A minibinder against a bacterial response regulator

The binder covered a largely helical surface on a response regulator from Pseudomonadota, where hydrophobic side chains lay among charged residues and flanking loops. The starting design was an 88-residue minibinder that reached this surface with three helices and a loop.

Target sequence: MTTNHTLLVVEDDEPKLRSIIGFLSEIVRRDIAIVSAESLTSAVSVLSSTNVVFVVVDMSIPTFDLTKDRRGGGPPQGFGGADILRFIDSETETTKSVVLTQYEEFVLRQGDMRRDPRGLEEALRSELDDRFFGVIHYAGQHGAWRQSLKEILERLALTEPI

Starting binder: DDDDDDSEEERRARREVRRALNRKYIALLLEAEELARADEANARRFDRVRRRAQARGPEGPFEEFVRNRLEAIEDLEELIEFIREQRR

The predicted pose of the binder on its target:
Amino acid sequence: MTTNHTLLVVEDDEPKLRSIIGFLSEIVRRDIAIVSAESLTSAVSVLSSTNVVFVVVDMSIPTFDLTKDRRGGGPPQGFGGADILRFIDSETETTKSVVLTQYEEFVLRQGDMRRDPRGLEEALRSELDDRFFGVIHYAGQHGAWRQSLKEILERLALTEPI
Amino acid sequence: DDDDDDSEEERRARREVRRALNRKYIALLLEAEELARADEANARRFDRVRRRAQARGPEGPFEEFVRNRLEAIEDLEELIEFIREQRR
Repeated sequence: MTTNHTLLVVEDDEPKLRSIIGFLSEIVRRDIAIVSAESLTSAVSVLSSTNVVFVVVDMSIPTFDLTKDRRGGGPPQGFGGADILRFIDSETETTKSVVLTQYEEFVLRQGDMRRDPRGLEEALRSELDDRFFGVIHYAGQHGAWRQSLKEILERLALTEPI
Repeated sequence: DDDDDDSEEERRARREVRRALNRKYIALLLEAEELARADEANARRFDRVRRRAQARGPEGPFEEFVRNRLEAIEDLEELIEFIREQRR
């Protein structure tokens, strides 16, 4: 049975999603389908129904798409993307991942502590296995994240050969 | 000398505990979401439980991680039971 390989991008901010998809479309192998999801639930659906080889995860994503009752809601959800990483770790054997997120999404309000990106990455590496490739800071459409992501994908042979 | 071997074994054991707790937590999170989606009041209850669970983050010592995951699991189990009782 021949299956298409999928690269999944989990991001609910449409401009950022388009920026990420646009870049990936330029560099990813032609035989890899690029698919997006906006929530934990939709990401799990893709992970469960297709052959996902790599996932780009934003930390600040919702569990599901209930929006009305949440407009005045609680504090920011800086670690929502971690649940996707945990699903990958526990329910897949070969799917690899990286976090691509903005600095302010690492702020932790519990105990009035704040975390920088390095502290979050270290914690995730202690929880997850080596299929997790770390945390990349997204600083806008044309930031250094493009090269960082490309280097990971090249090591995984997911980019155009030449 | 045996510290390196014990440390590696201890790291492996801790990773397996984290993985087991996360598997249970994620399974409950998805089940609670599915049950709560049908009713706005239950969706709000689920959102509060989810926000508490996610506010505790992945950072911290192993013992704090375990405590936080067990609390989230308990909260989700209580919510699931509450919703199921409504539907009896």

All structures and changes in binding described here came from computation, not measurement. Each mutant was built on, and compared with, the best design so far, called the template. Edits always refer to the binder.

1. Predicted binding after P58F and G60T was far better than that of the template. In the binder's loop, P58 had rested on the target's F79, L120 and L124. F58 kept these contacts and added A82 and A123, probably filling this hydrophobic patch more fully. T60 made no steady contact, but the pose shifted and neither edit was tested alone. This mutant became the template.

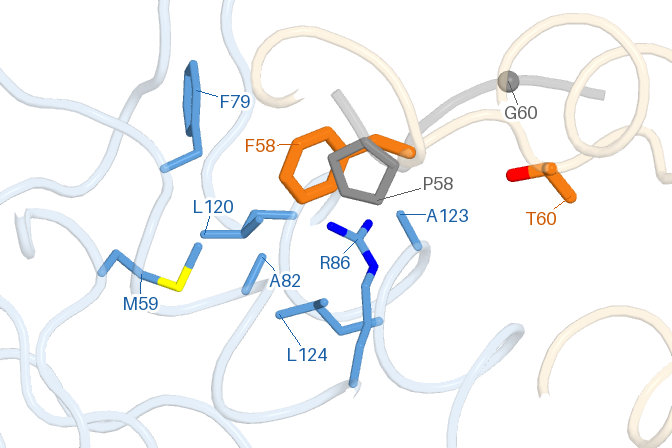
P58F and G60T near target F79, A82, L120, A123 and L124, with old side chains gray, new ones orange and target residues blue. These views use one predicted model apiece and draw its polar contacts as dashes; the text goes by what most predictions agree on, which may be fewer bonds.

2. The N22E, R23L and F58E mutant was predicted to bind far less strongly. It had no reliable pose, so only the old contacts offered clues. In helix 1, N22 had hydrogen-bonded to the target's E127, and R23 had formed a salt bridge with its E91. Glutamate at 22 would face a like charge, leucine could not form the bridge, and glutamate at 58 would bring charge into the hydrophobic patch.

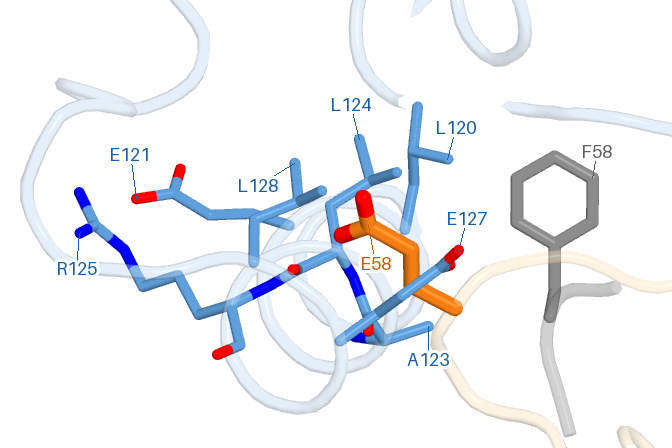
F58E, laid onto the template's pose, near target L120, A123, L124 and E127.

3. The modelled complex with the R23Q, I26M and R51K mutant held far less tightly than the template's. Q23 kept a hydrogen bond to the backbone of target S90 but lost the E91 salt bridge, a plausible cost. M26 added target R86 to the D83 and F87 contacts of isoleucine, while K51, in helix 2, moved from target P75 to P76. The pose also shifted, parting the binder's Y25 from target D83.

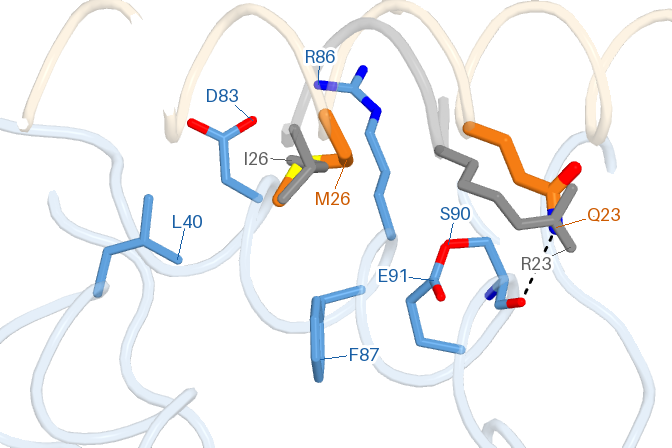
I26M and R23Q near target D83, R86, F87, S90 and E91.

4. The predicted effect of A13E, E33D and E59V was to reduce binding. In helix 1, E33 had lain against the target's T63 and F64, whereas the shorter aspartate reached only F64. Positions 13 and 59 had no steady contact before or after. So small a change in contacts did not clearly explain the result.

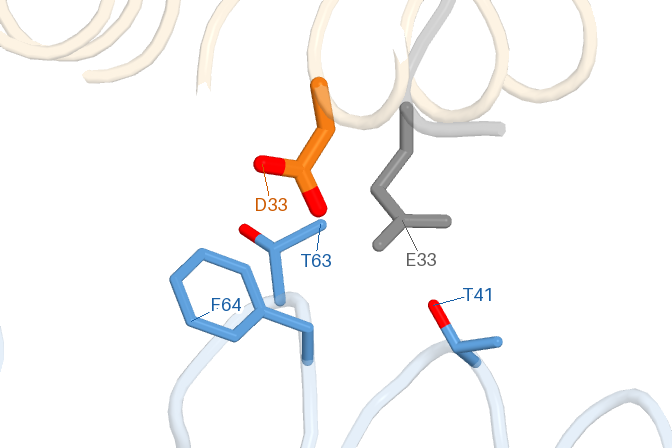
E33D near target T41, T63 and F64.

5. The L30F and A55Q mutant showed greatly reduced binding in the prediction. L30, in helix 1, had sat against the target's L40 and V44, but phenylalanine kept only V44, suggesting a poor fit for the ring. Position 55, in helix 2, only grazed the target in either form. The pose moved, and the binder's R19 lost a salt bridge to target D129.

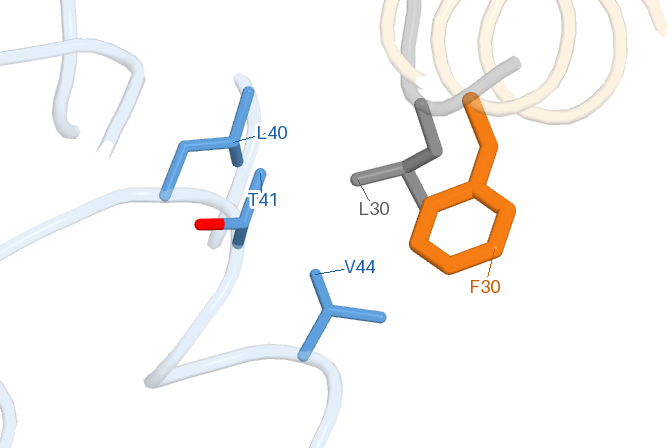
L30F near target L40, T41 and V44.

6. R50Y, R52A and G57S made for a better predicted binder. In helix 2, R50 had only brushed target T63, while Y50 packed against T63 and Q77 and hydrogen-bonded to D83. In the loop, S57 kept glycine's backbone hydrogen bond to target R86 and added another through its hydroxyl. Position 52 made no steady contact. Either new hydroxyl could have contributed, and all three edits entered the template.

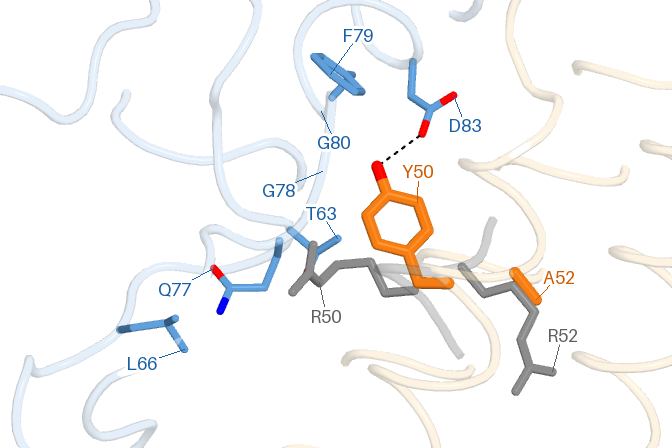
R50Y and R52A near target T63, Q77, F79 and D83.

7. Computed binding after R19P, L29F and L30V, all in helix 1, was far worse than the template's. R19 had formed salt bridges with the target's D89 and D129. Proline, which also tends to disrupt helices, touched only S90. F29 added target T63 to its L40 contact, but the smaller V30 lost L40 and scarcely reached T41 and V44. Both lost charge pairing and looser packing were plausible causes.

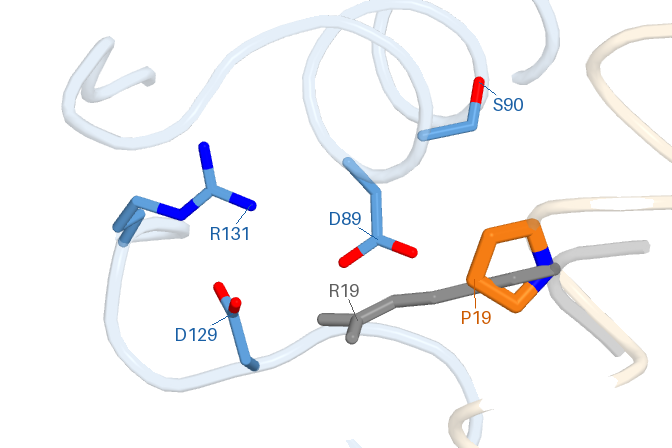
R19P near target D89, S90, D129 and R131.

8. The L30M, A38W and S57Y mutant was expected to bind much less strongly. M30 retained the target's T41 and V44 but lost L40, as phenylalanine and valine had. W38 made no steady contact. Y57 kept the hydrogen bonds to target R86 and gained contacts with A82 and D83, so a richer set of contacts did not ensure a better prediction.

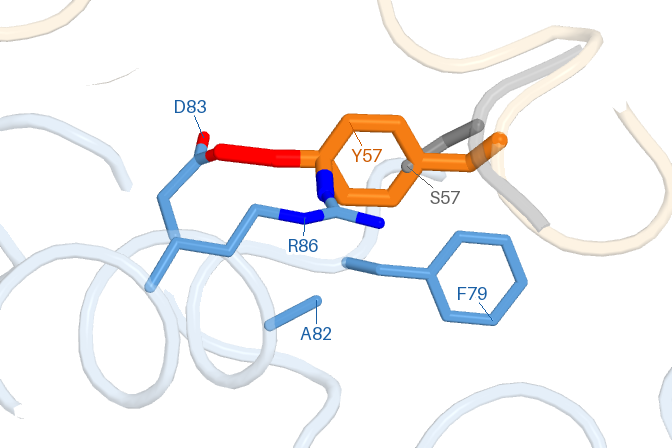
S57Y near target F79, A82, D83 and R86.

9. The complex with the F46W and S57A mutant was predicted to be far less tight than the template's. In helix 2, tryptophan lay on target T63 just as phenylalanine had. A57 kept the backbone hydrogen bond to target R86 but lacked serine's side-chain bond. That loss may have mattered, although the bulk of W46 could not be excluded.

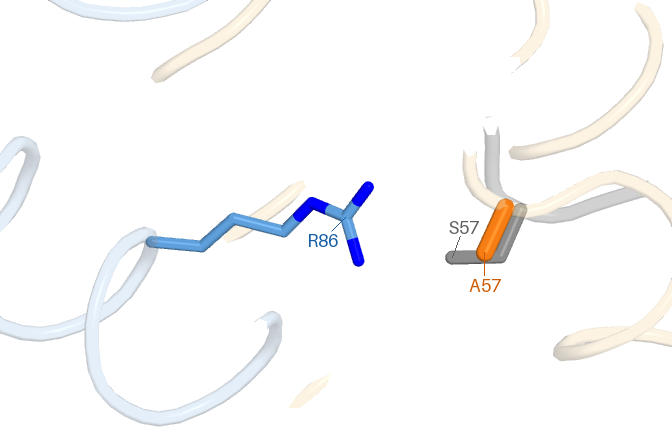
S57A beside target R86.

10. E33G, E40P and Q54E did essentially nothing to predicted binding, and the template was kept. G33 gave up most contact with target F64, and position 40, in helix 2, had no steady partner. In the same helix, Q54 had hydrogen-bonded to the target's D83 and F79 backbone. E54 lost both bonds and set a like charge near D83. The contacts did not explain why this was tolerated.

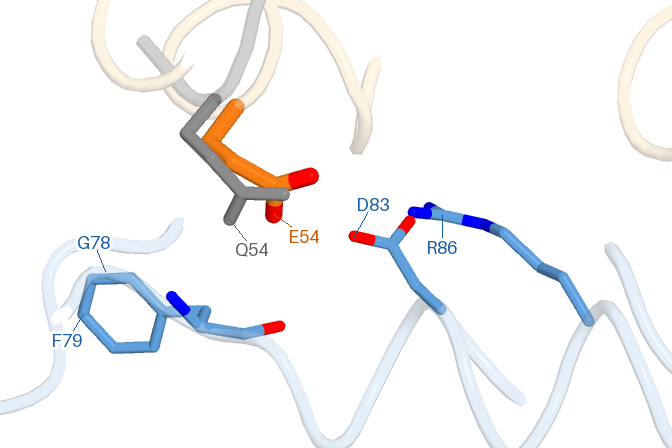
Q54E near target G78, F79, D83 and R86.

11. The I26L and F58D mutant showed sharply reduced computed binding. L26 kept the target's R86 and F87 and added D83. In contrast, the short, charged D58 withdrew from the patch formed by target M59, F79, A82, L120, A123 and L124, only skimming F79. This lost hydrophobic packing was the likelier cause.

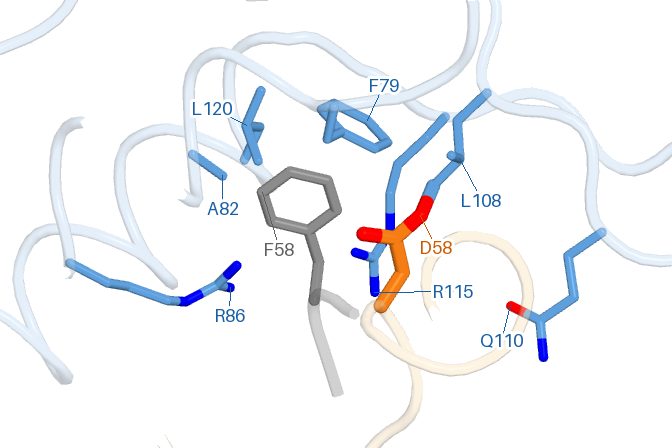
F58D near target F79, A82, R86 and L120.

12. R23K and E59V gave a better binder in the model. Lysine lost arginine's hydrogen bond to the target's S90 backbone, but packed against S90 and preserved the E91 salt bridge. V59, in the loop, lightly touched target A123 and S126, while the binder's R18 gained a backbone partner in S126. E59V had also appeared in the weaker mutant 4, so the gain could not be assigned to it alone. Both edits were carried forward.

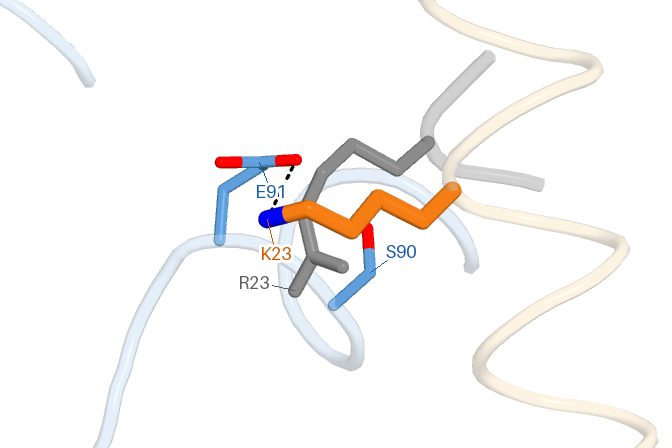
R23K near target S90 and E91.

13. Predicted binding after E33G and R51A was on par with that of the template, which stayed. Glycine again nearly lost target F64, and position 51 only brushed target Q77 before and after. Neither side chain appeared to contribute much.

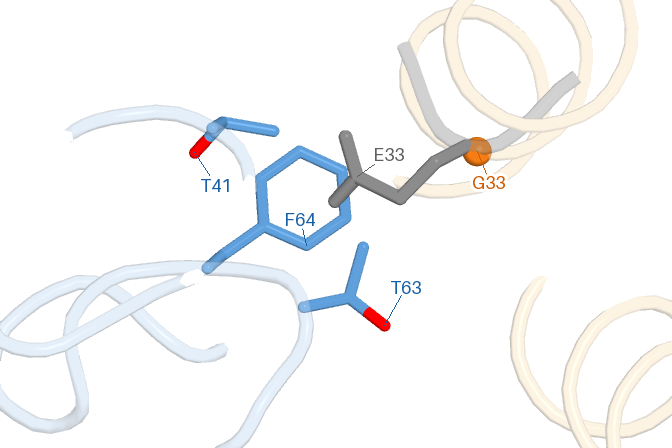
E33G near target T41, T63 and F64.

14. The E33G, E40P and A43L mutant was expected to bind about as strongly as the template and was not adopted. G33 loosened the contact with target F64 once more, and P40 gave up faint contacts with target R71 and G72. L43, in helix 2, made only glancing contact with target F64 and P76. This edge of the interface seemed tolerant of change.

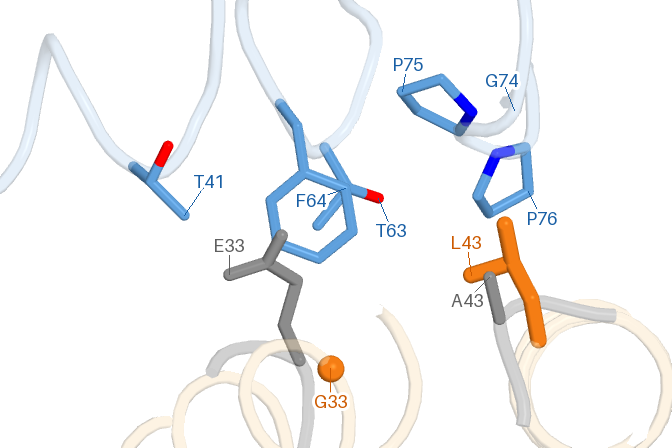
E33G and A43L near target T63, F64, P75 and P76.

15. The modelled complex with the F58M and F65W mutant held less tightly than the template's. M58 kept the target's F79 and L124 and reached L108, but lost M59, A82, L120 and A123. In helix 3, W65 still packed on target E127 and added a hydrogen bond to it. That bond apparently did not compensate for the poorer coverage of the hydrophobic patch.

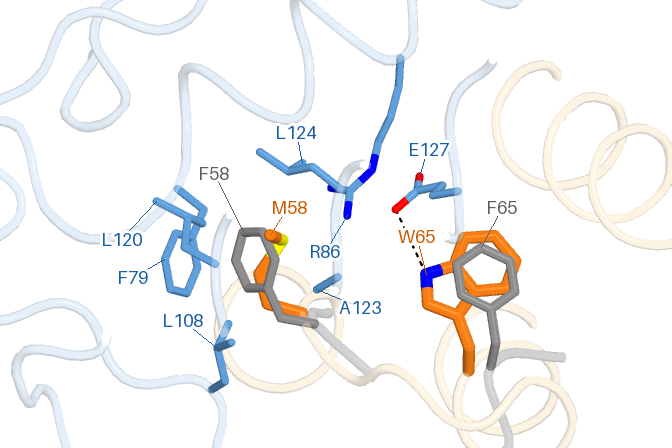
F58M and F65W near target F79, L108, L120, L124 and E127.

16. The computed effect of R18Q, R19E and F58Y was to reduce binding greatly. In helix 1, Q18 kept the hydrogen bond to the target's S126 backbone. E19 forfeited the salt bridges to target D89 and D129 and put a like charge beside D89, probably a substantial penalty. Y58 exchanged target M59, A82 and L124 for R109 and M113, perhaps because its hydroxyl did not suit the patch.

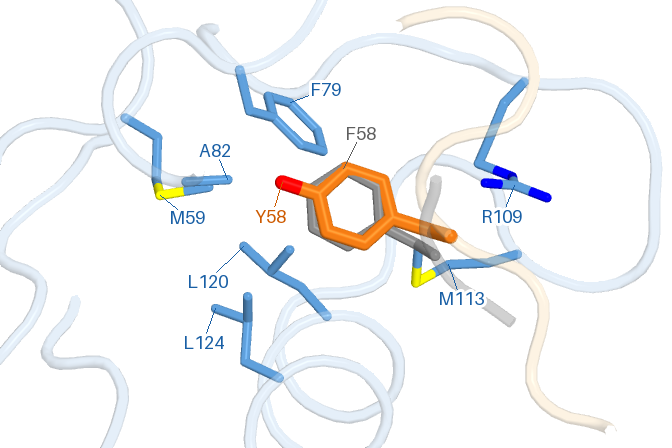
F58Y near target M59, F79, A82, R109, M113 and L124.

The best design was mutant 12, carrying R23K, R50Y, R52A, G57S, P58F, E59V and G60T. Its interface was modelled with confidence, and its predicted binding was far better than that of the start.

Final binder: DDDDDDSEEERRARREVRRALNKKYIALLLEAEELARADEANARRFDRVYRAAQARSFVTPFEEFVRNRLEAIEDLEELIEFIREQRR

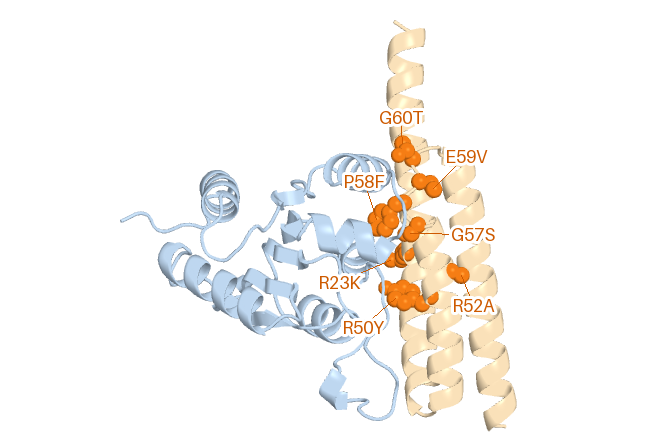
The final complex, with the target pale blue, the binder pale orange and side chains that differ from the start as orange spheres.

Since edits always came in groups, the preferences at single positions remained inferences. The predictions favored phenylalanine at binder position 58, covering the target's hydrophobic patch around F79, L120 and L124, and leucine at 30, against target L40 and V44. They favored positive charge in helix 1, with R19 facing target D89 and D129, and K23 facing E91. They also favored hydroxyl groups on Y50 and S57, bonded to target D83 and R86 respectively. Binder N22 and I26, which met target E127 and F87, stayed unchanged in every improved design.

The predictions disfavored mutants that put acid at binder position 58, removed the positive charge at 19 or 23, or replaced L30 or S57. Positions 33, 40 and 43 tolerated some substitutions but offered no predicted gain.